# Side-chain edits at the interface of an antibody Fv and PqqD

A loop tryptophan stands out in this site on the pyrroloquinoline quinone biosynthesis protein PqqD, from a candidate-phylum bacterium. The rest of the surface mixes hydrophobic strand residues with charged side chains.

Target sequence: MQLNILNKKPKRLWEWREYKKGSLIENGIVLNKTATFIWKLCDGKRSVNQIIREVLKKYNTSEERVKGDVLDWIETLLKEKTIELN

Starting antibody Fv: VH: EVQLVESGPALVKPTQTLTLTCSFSGFSLGTSLVAISWIRQPPGKALEWLALILAYEDIEYITYSSSLKTRLTISKDTSKSQVVLTMTNMDPVDTATYYCARGGVGSRYQPFIIDLWGRGTLVTVSS VL: QPVLTQPPSASGTPGQRVTISCSGSSSIMRRSFVSWYQQVPGTAPKLLIYGDDERPSGVPDRFSGSKSATSASLAISGLQSEDEADYYCAARDGSESRGTVFGGGTKLTVL

Here is the predicted structure of the unmutated complex.
Amino acid sequence: MQLNILNKKPKRLWEWREYKKGSLIENGIVLNKTATFIWKLCDGKRSVNQIIREVLKKYNTSEERVKGDVLDWIETLLKEKTIELN
Amino acid sequence: EVQLVESGPALVKPTQTLTLTCSFSGFSLGTSLVAISWIRQPPGKALEWLALILAYEDIEYITYSSSLKTRLTISKDTSKSQVVLTMTNMDPVDTATYYCARGGVGSRYQPFIIDLWGRGTLVTVSS
Amino acid sequence: QPVLTQPPSASGTPGQRVTISCSGSSSIMRRSFVSWYQQVPGTAPKLLIYGDDERPSGVPDRFSGSKSATSASLAISGLQSEDEADYYCAARDGSESRGTVFGGGTKLTVL
């Protein structure tokens, strides 16, 4: 359930490299610039809610759009085994 | 049609440097998320991964087997559609079939899932 | 370095189901997808299973893969004489940015 995820603290499992258009996670996943920003916040110390708040500070768009995009990226990163939730 | 062909000497003397070339066609490094690996197999023994090069956009990512890192160099020559492996200080225990292989097709870990293997080239290290 | 461990050999008779195990640390199994390669003697390996349980086009559905917290399995149902080959598991070891790790291989004999 997405509400249960909001209190979890995603933690990166792979090293990564940054380039002009985003980043390459060393498990083979390519991220755009927005996803790279989210990825950098997945430090095992911030909850998904806290990540949403950081993205809201950076982007001038609705909370609903930001929440949806962050949850979509967290789900993708989990599916591809790039993060774990604690 | 996609192909990978290994080339290099069949016989190398101990202490010499081995140079192997992987010539590929039907795809390009740099325009899609594709990597080239080298893998070897001593006669009758297990596969051993040696090195990988990935070039994508302005990234070049290279990694080596930790046990052989000091002896290996991998590089690309995009003008010739080639990847080159050098291995220094060859020894008879390095006698093996050397494979060039492509990763970059598939839904998960695309550049690291090997979807195409060359036929391999036998390198014998002997006096 | 992390090691993928396979039994050195396996055997079965035609028509039987055989499984080949690939054991590793919980770190590599949790963080990586496992692939399997078949190598008929005298030939280059070919991709048999990727993403733990996915079959590439052209691989019969009697080959299947699965994975748990500490191991992966390749299952071959309806064993045939042409299945006699060496089988290797592989995974990406990202804990120290290493490349692909292969298991030691399993020689399958069809009796």

All structures and binding outcomes here are computed predictions, with no affinity measurement behind them. Numbering is sequential along each chain and follows no antibody scheme. Binder residues are marked heavy or light, and unmarked residues belong to the target. Each candidate is built on the running best and compared with it.

1. Heavy F112L edits a CDR-H3 phenylalanine lying against N27 and G28. Predicted affinity is about the same, and the starting design remains the running best. Leucine keeps only G28, suggesting that the ring's contact with N27 adds little here.

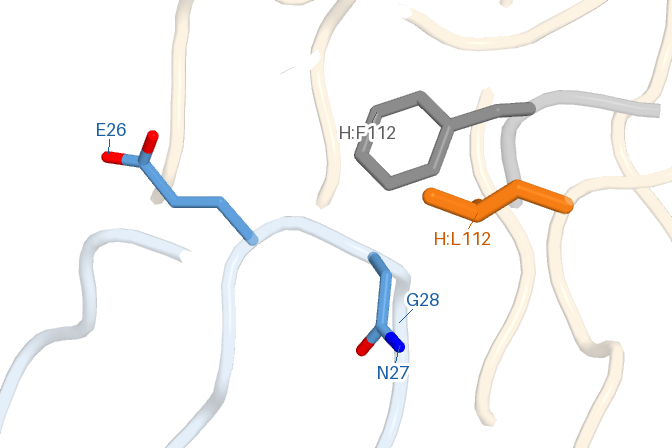
Heavy F112L, with the old side chain gray, the new one orange, and target E26, N27 and G28 blue. Each close-up shows one of several predicted models, with close polar atoms joined by dashes; some don't hold up in repeat predictions, and the text doesn't count them.

2. Heavy Y61F + light S95K alters a CDR-H2 tyrosine touching R17 and E26 and a CDR-L3 serine with no lasting contact. Predicted affinity rises, and both edits are carried forward. Phenylalanine also reaches L24, the lysine stays free, and light D52 gains a salt bridge to K81. A less polar ring may suit L24, but neither edit is tested alone.

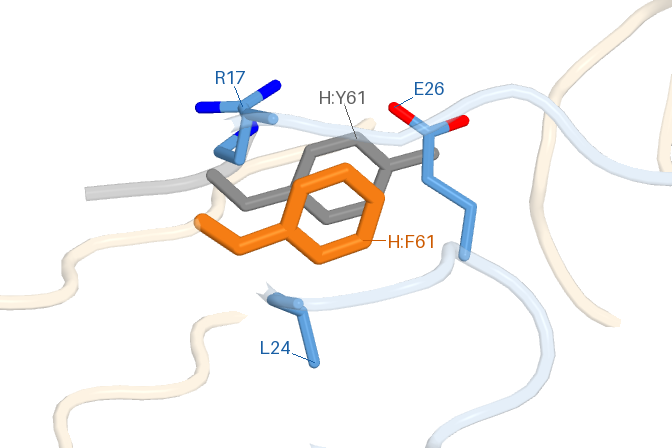
Heavy Y61F beside R17, L24 and E26.

3. Heavy I59L + light F33I changes an isoleucine resting on Y19 and L24 and a CDR-L1 ring against E80 and K81. Predicted affinity holds level, so neither is kept. Both replacements retain those partners and the leucine adds R17, so other hydrophobic shapes appear to fit.

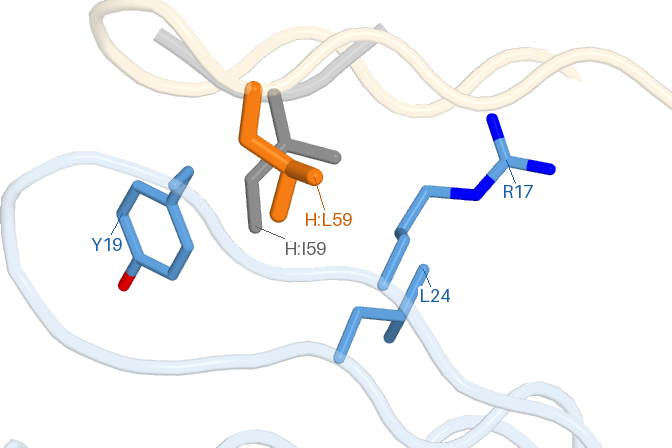
Heavy I59L with R17, Y19 and L24.

4. Heavy F61H + light F33W replaces the ring on R17, L24 and E26 and the ring on E80 and K81. The pair is predicted to weaken binding and is dropped. Tryptophan keeps its partners, but histidine loses E26 and heavy E57 loses its salt bridge to K21. Either histidine's polarity or tryptophan's bulk could be responsible.

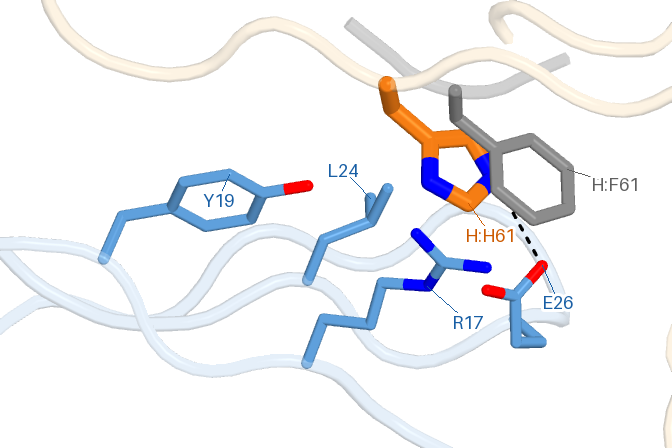
Heavy F61H among R17, Y19, L24 and E26.

5. Light F33L + light D93E again edits the ring on E80 and K81, along with an aspartate lacking a stable partner. Predicted affinity falls, and the running best stands. Leucine preserves the packing and glutamate grazes W14, but the light D52 bridge to K81 disappears, which may explain the cost.

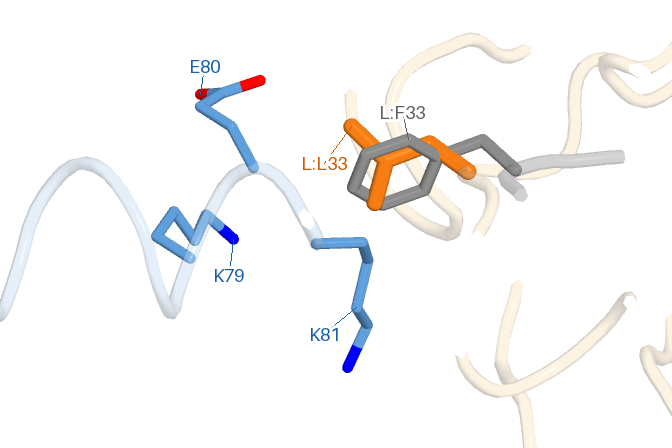
Light F33L near K79, E80 and K81.

6. Heavy D58E lengthens a CDR-H2 acid that meets Y19 and K20. With predicted affinity essentially unchanged, the edit is left behind. Glutamate stays on Y19 and hydrogen-bonds to the K20 backbone, apparently an even exchange.

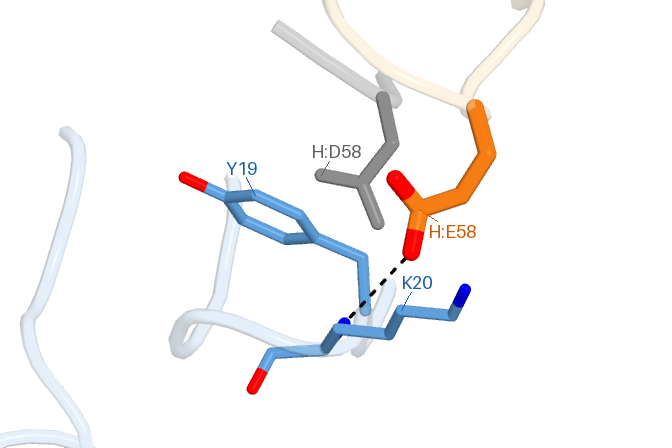
Heavy D58E beside Y19 and K20.

7. Heavy I59F + heavy F112N changes the isoleucine on Y19 and L24 and the ring over N27 and G28. Predicted affinity falls, and both are discarded. The new phenylalanine keeps Y19 and L24, whereas asparagine disengages and light D52 loses K81. Since leucine is tolerated at heavy 112, lost hydrophobic contact is a plausible cause, though crowding at heavy 59 may contribute.

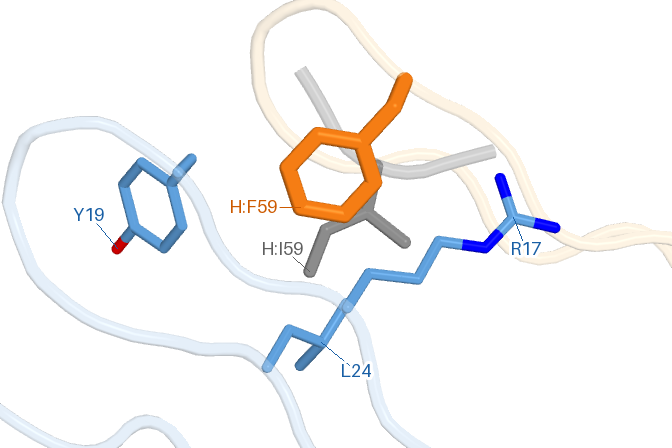
Heavy I59F with R17, Y19 and L24, the old binder overlaid on the new pose.

8. Heavy Y109F removes the hydroxyl from a CDR-H3 tyrosine that has no persistent contact. Predicted affinity scarcely moves, and tyrosine stays. Phenylalanine settles against I29 and E80, but these added contacts bring no evident benefit.

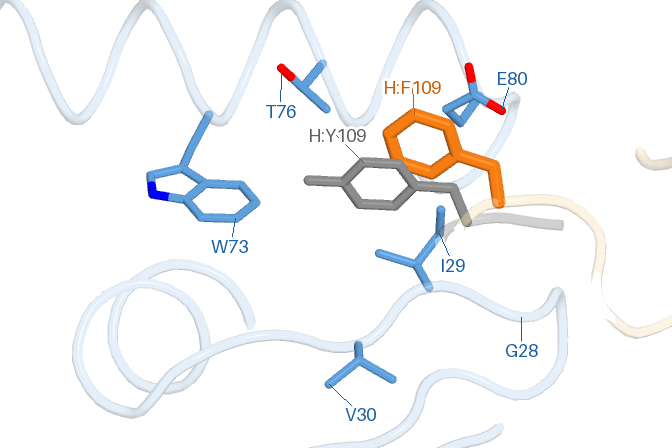
Heavy Y109F with I29, W73, T76 and E80.

9. Heavy P111K + light S32T replaces a proline against G28 and a serine that brushes W14 and K81. This candidate is predicted to strengthen binding and becomes the running best. Lysine keeps G28 and forms a backbone-to-backbone hydrogen bond with N27, while the threonine backbone bonds to K81. Removing proline frees a backbone amide and may let the loop fit better, although the credit cannot be divided between the edits.

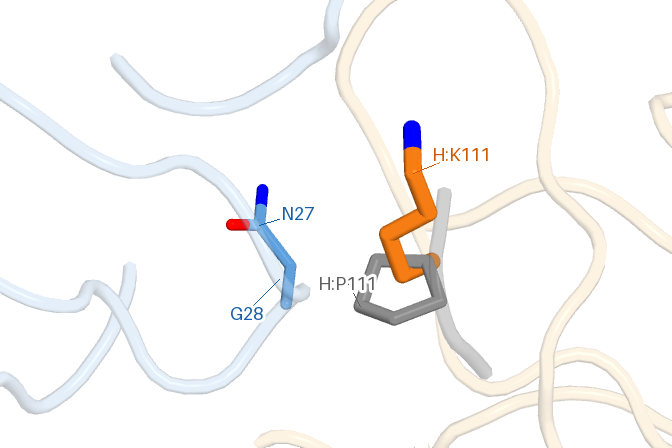
Heavy P111K beside N27 and G28.

10. Heavy Q110H + light S97A edits a glutamine that touches N27, I29 and E80 and bonds to the E80 backbone, plus a serine without a steady partner. Predicted affinity falls, so neither is retained. Histidine hydrogen-bonds to E80 but gives up the packing and the backbone bond, suggesting that the flexible amide fits better.

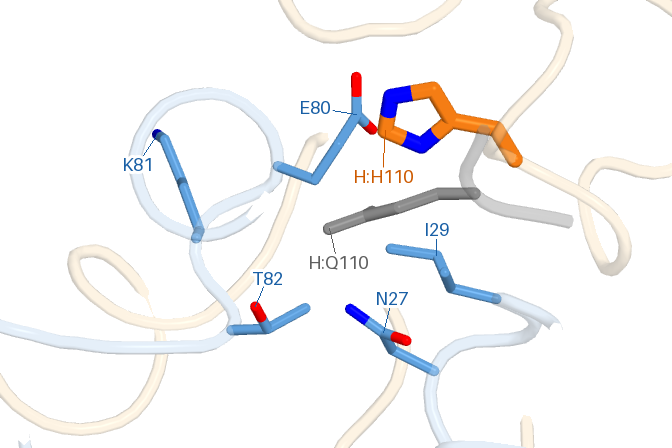
Heavy Q110H with N27, I29 and E80.

11. Heavy V105A trims a CDR-H3 valine with no sustained target contact. Predicted affinity rises, and the edit joins the running best. Alanine is no more engaged, but heavy Y109 gains W73, heavy I59 gains V30 and heavy D58 bonds to the K20 backbone, while heavy E57 loses Y19 and its K21 bridge. The effect is probably indirect, through a shift in how the loops sit.

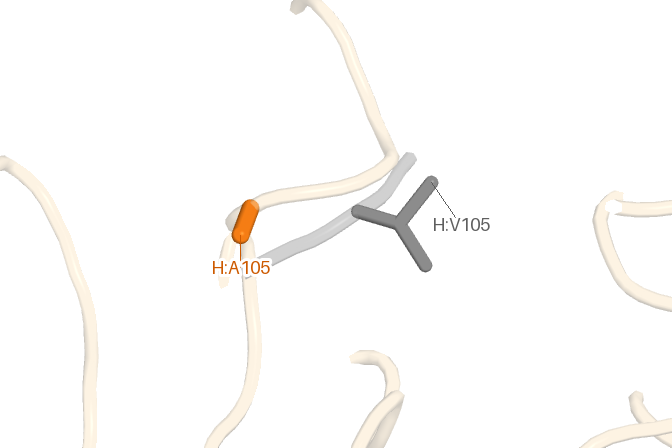
Heavy V105A, the old binder overlaid on the new pose, with no target residue near enough to draw.

12. Heavy Y109R replaces the tyrosine, now nestled against I29, W73, T76 and E80. The edit is predicted to weaken binding and is set aside. Arginine only skims G28, I29 and E80. This partly hydrophobic patch seems to prefer a ring to a positive charge, despite the nearby acid.

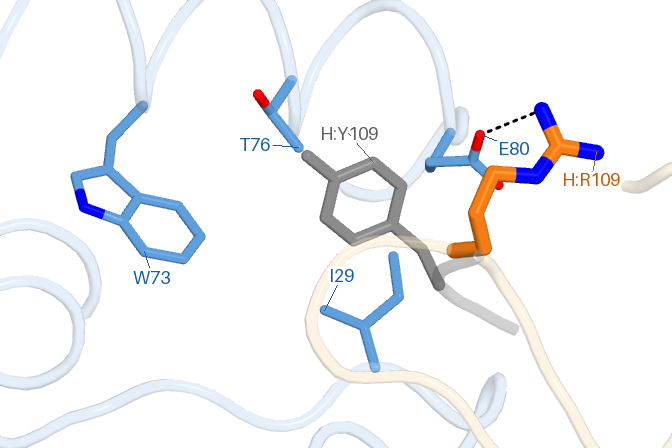
Heavy Y109R among I29, W73, T76 and E80.

13. Light R98H changes a CDR-L3 arginine that lies on E15 and forms a salt bridge with E26, close to the like-charged R17. Predicted affinity falls, and arginine stays. Histidine touches both acids and hydrogen-bonds to E26, but its largely neutral ring probably cannot replace the ion pair.

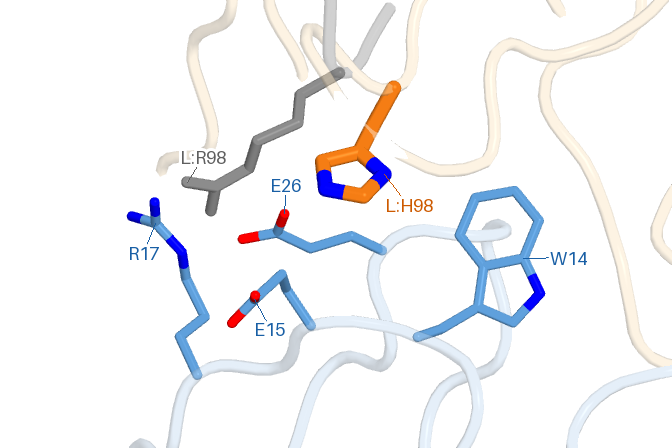
Light R98H with W14, E15, R17 and E26.

14. Heavy D58L + light R92L edits two residues bonded to the target backbone: the aspartate at K20, where it also touches Y19, and the arginine at E26, while lying against W14. Predicted affinity falls sharply, and the pair is rejected. The leucines still touch K20 and W14, but both hydrogen bonds vanish, as does the light R30 salt bridge to E84. Nonpolar contact seems a poor substitute at one or both positions.

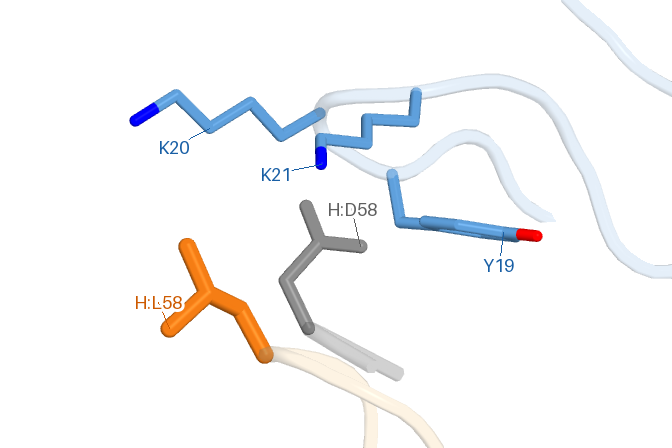
Heavy D58L near Y19, K20 and K21.

15. Heavy Q110Y + light R98K replaces the glutamine on N27, I29 and E80 and the arginine paired with E26. Together they are predicted to weaken binding greatly, and neither is kept. Lysine bridges to both E15 and E26, whereas tyrosine finds no stable partner. Losing glutamine's hydrogen bonds to E80 is the likelier cause, though the edits are not separated.

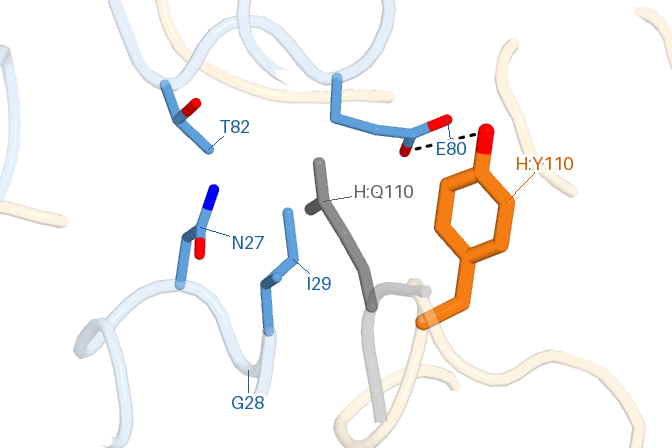
Heavy Q110Y with N27, G28, I29 and E80.

16. Light F33Y + light D52N alters the ring on E80 and K81 and the CDR-L2 aspartate paired with K81. A large fall in predicted affinity leaves the running best in place. Tyrosine loses E80, and neutral asparagine only grazes K81. The broken salt bridge probably matters, although the added hydroxyl may also interfere.

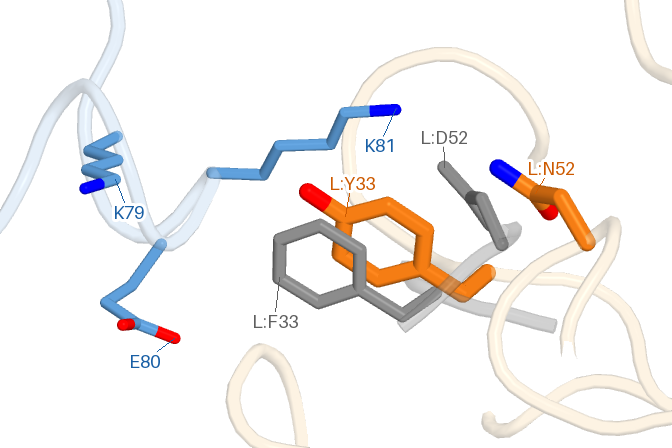
Light F33Y + light D52N beside K79, E80 and K81.

17. Heavy E57L + light D93N neutralizes two acids in faint contact with K21 and W14, respectively. Predicted affinity falls, so both acids remain. Leucine has no lasting partner, and asparagine still brushes W14. These small contact changes do not explain the result.

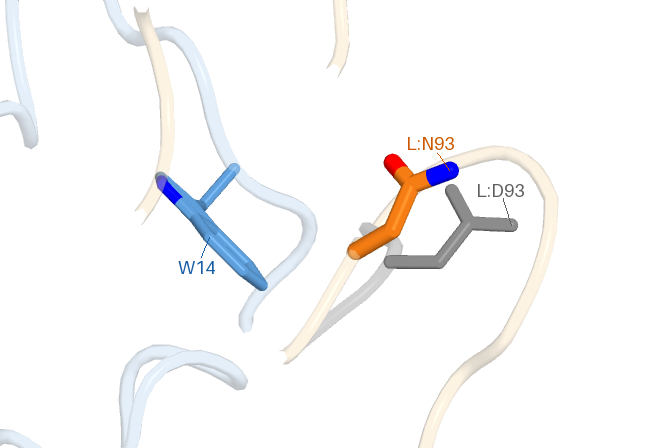
Light D93N near W14.

18. Light R98A truncates the arginine that meets E15 and pairs with E26. It is predicted to weaken binding and is not adopted. Alanine hardly reaches E26, and light R30 loses its bridge to E84. As with histidine, the missing positive charge is a likely reason.

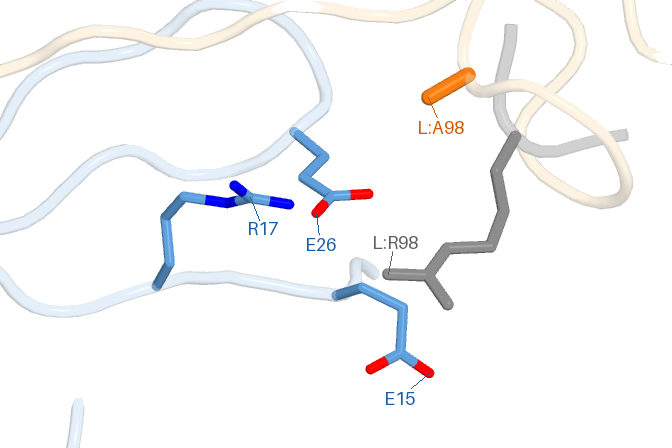
Light R98A with E15, R17 and E26.

The overall best is candidate 11, which carries heavy Y61F + heavy V105A + heavy P111K + light S32T + light S95K. Its predicted affinity is far above that of the start, and its interface is modelled with confidence.

Final Fv: VH: EVQLVESGPALVKPTQTLTLTCSFSGFSLGTSLVAISWIRQPPGKALEWLALILAYEDIEFITYSSSLKTRLTISKDTSKSQVVLTMTNMDPVDTATYYCARGGAGSRYQKFIIDLWGRGTLVTVSS VL: QPVLTQPPSASGTPGQRVTISCSGSSSIMRRTFVSWYQQVPGTAPKLLIYGDDERPSGVPDRFSGSKSATSASLAISGLQSEDEADYYCAARDGKESRGTVFGGGTKLTVL

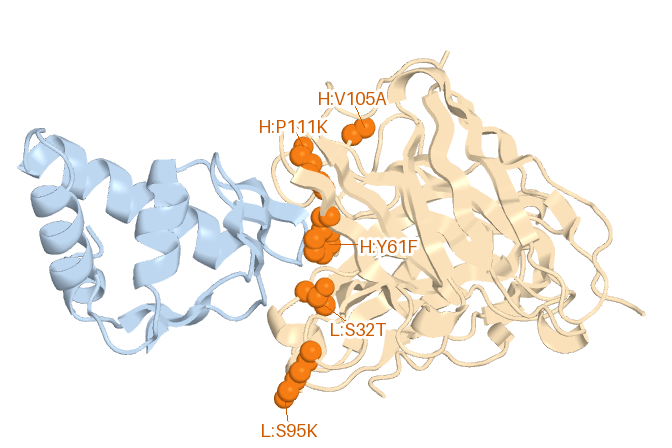
The whole final complex, with the target pale blue, the binder pale orange and side chains that differ from the start as orange spheres.

The predictions favor hydrophobic side chains at heavy 59 and 61 over Y19, L24 and V30, and at heavy 112 over N27 and G28. Elsewhere in CDR-H3 they favor an aromatic ring at heavy 109 against I29 and W73, and a small residue at heavy 105. Light 98 is best served by arginine facing E26. Paired edits point, less certainly, to glutamine at heavy 110, a free backbone amide at heavy 111, an acid at light 52 for K81, and side chains at heavy 58 and light 92 that can hydrogen-bond to the target backbone. The predictions disfavor removing the salt bridges to E26 and K81, placing arginine at heavy 109, and trading backbone-directed hydrogen bonds for bulk or nonpolar contact.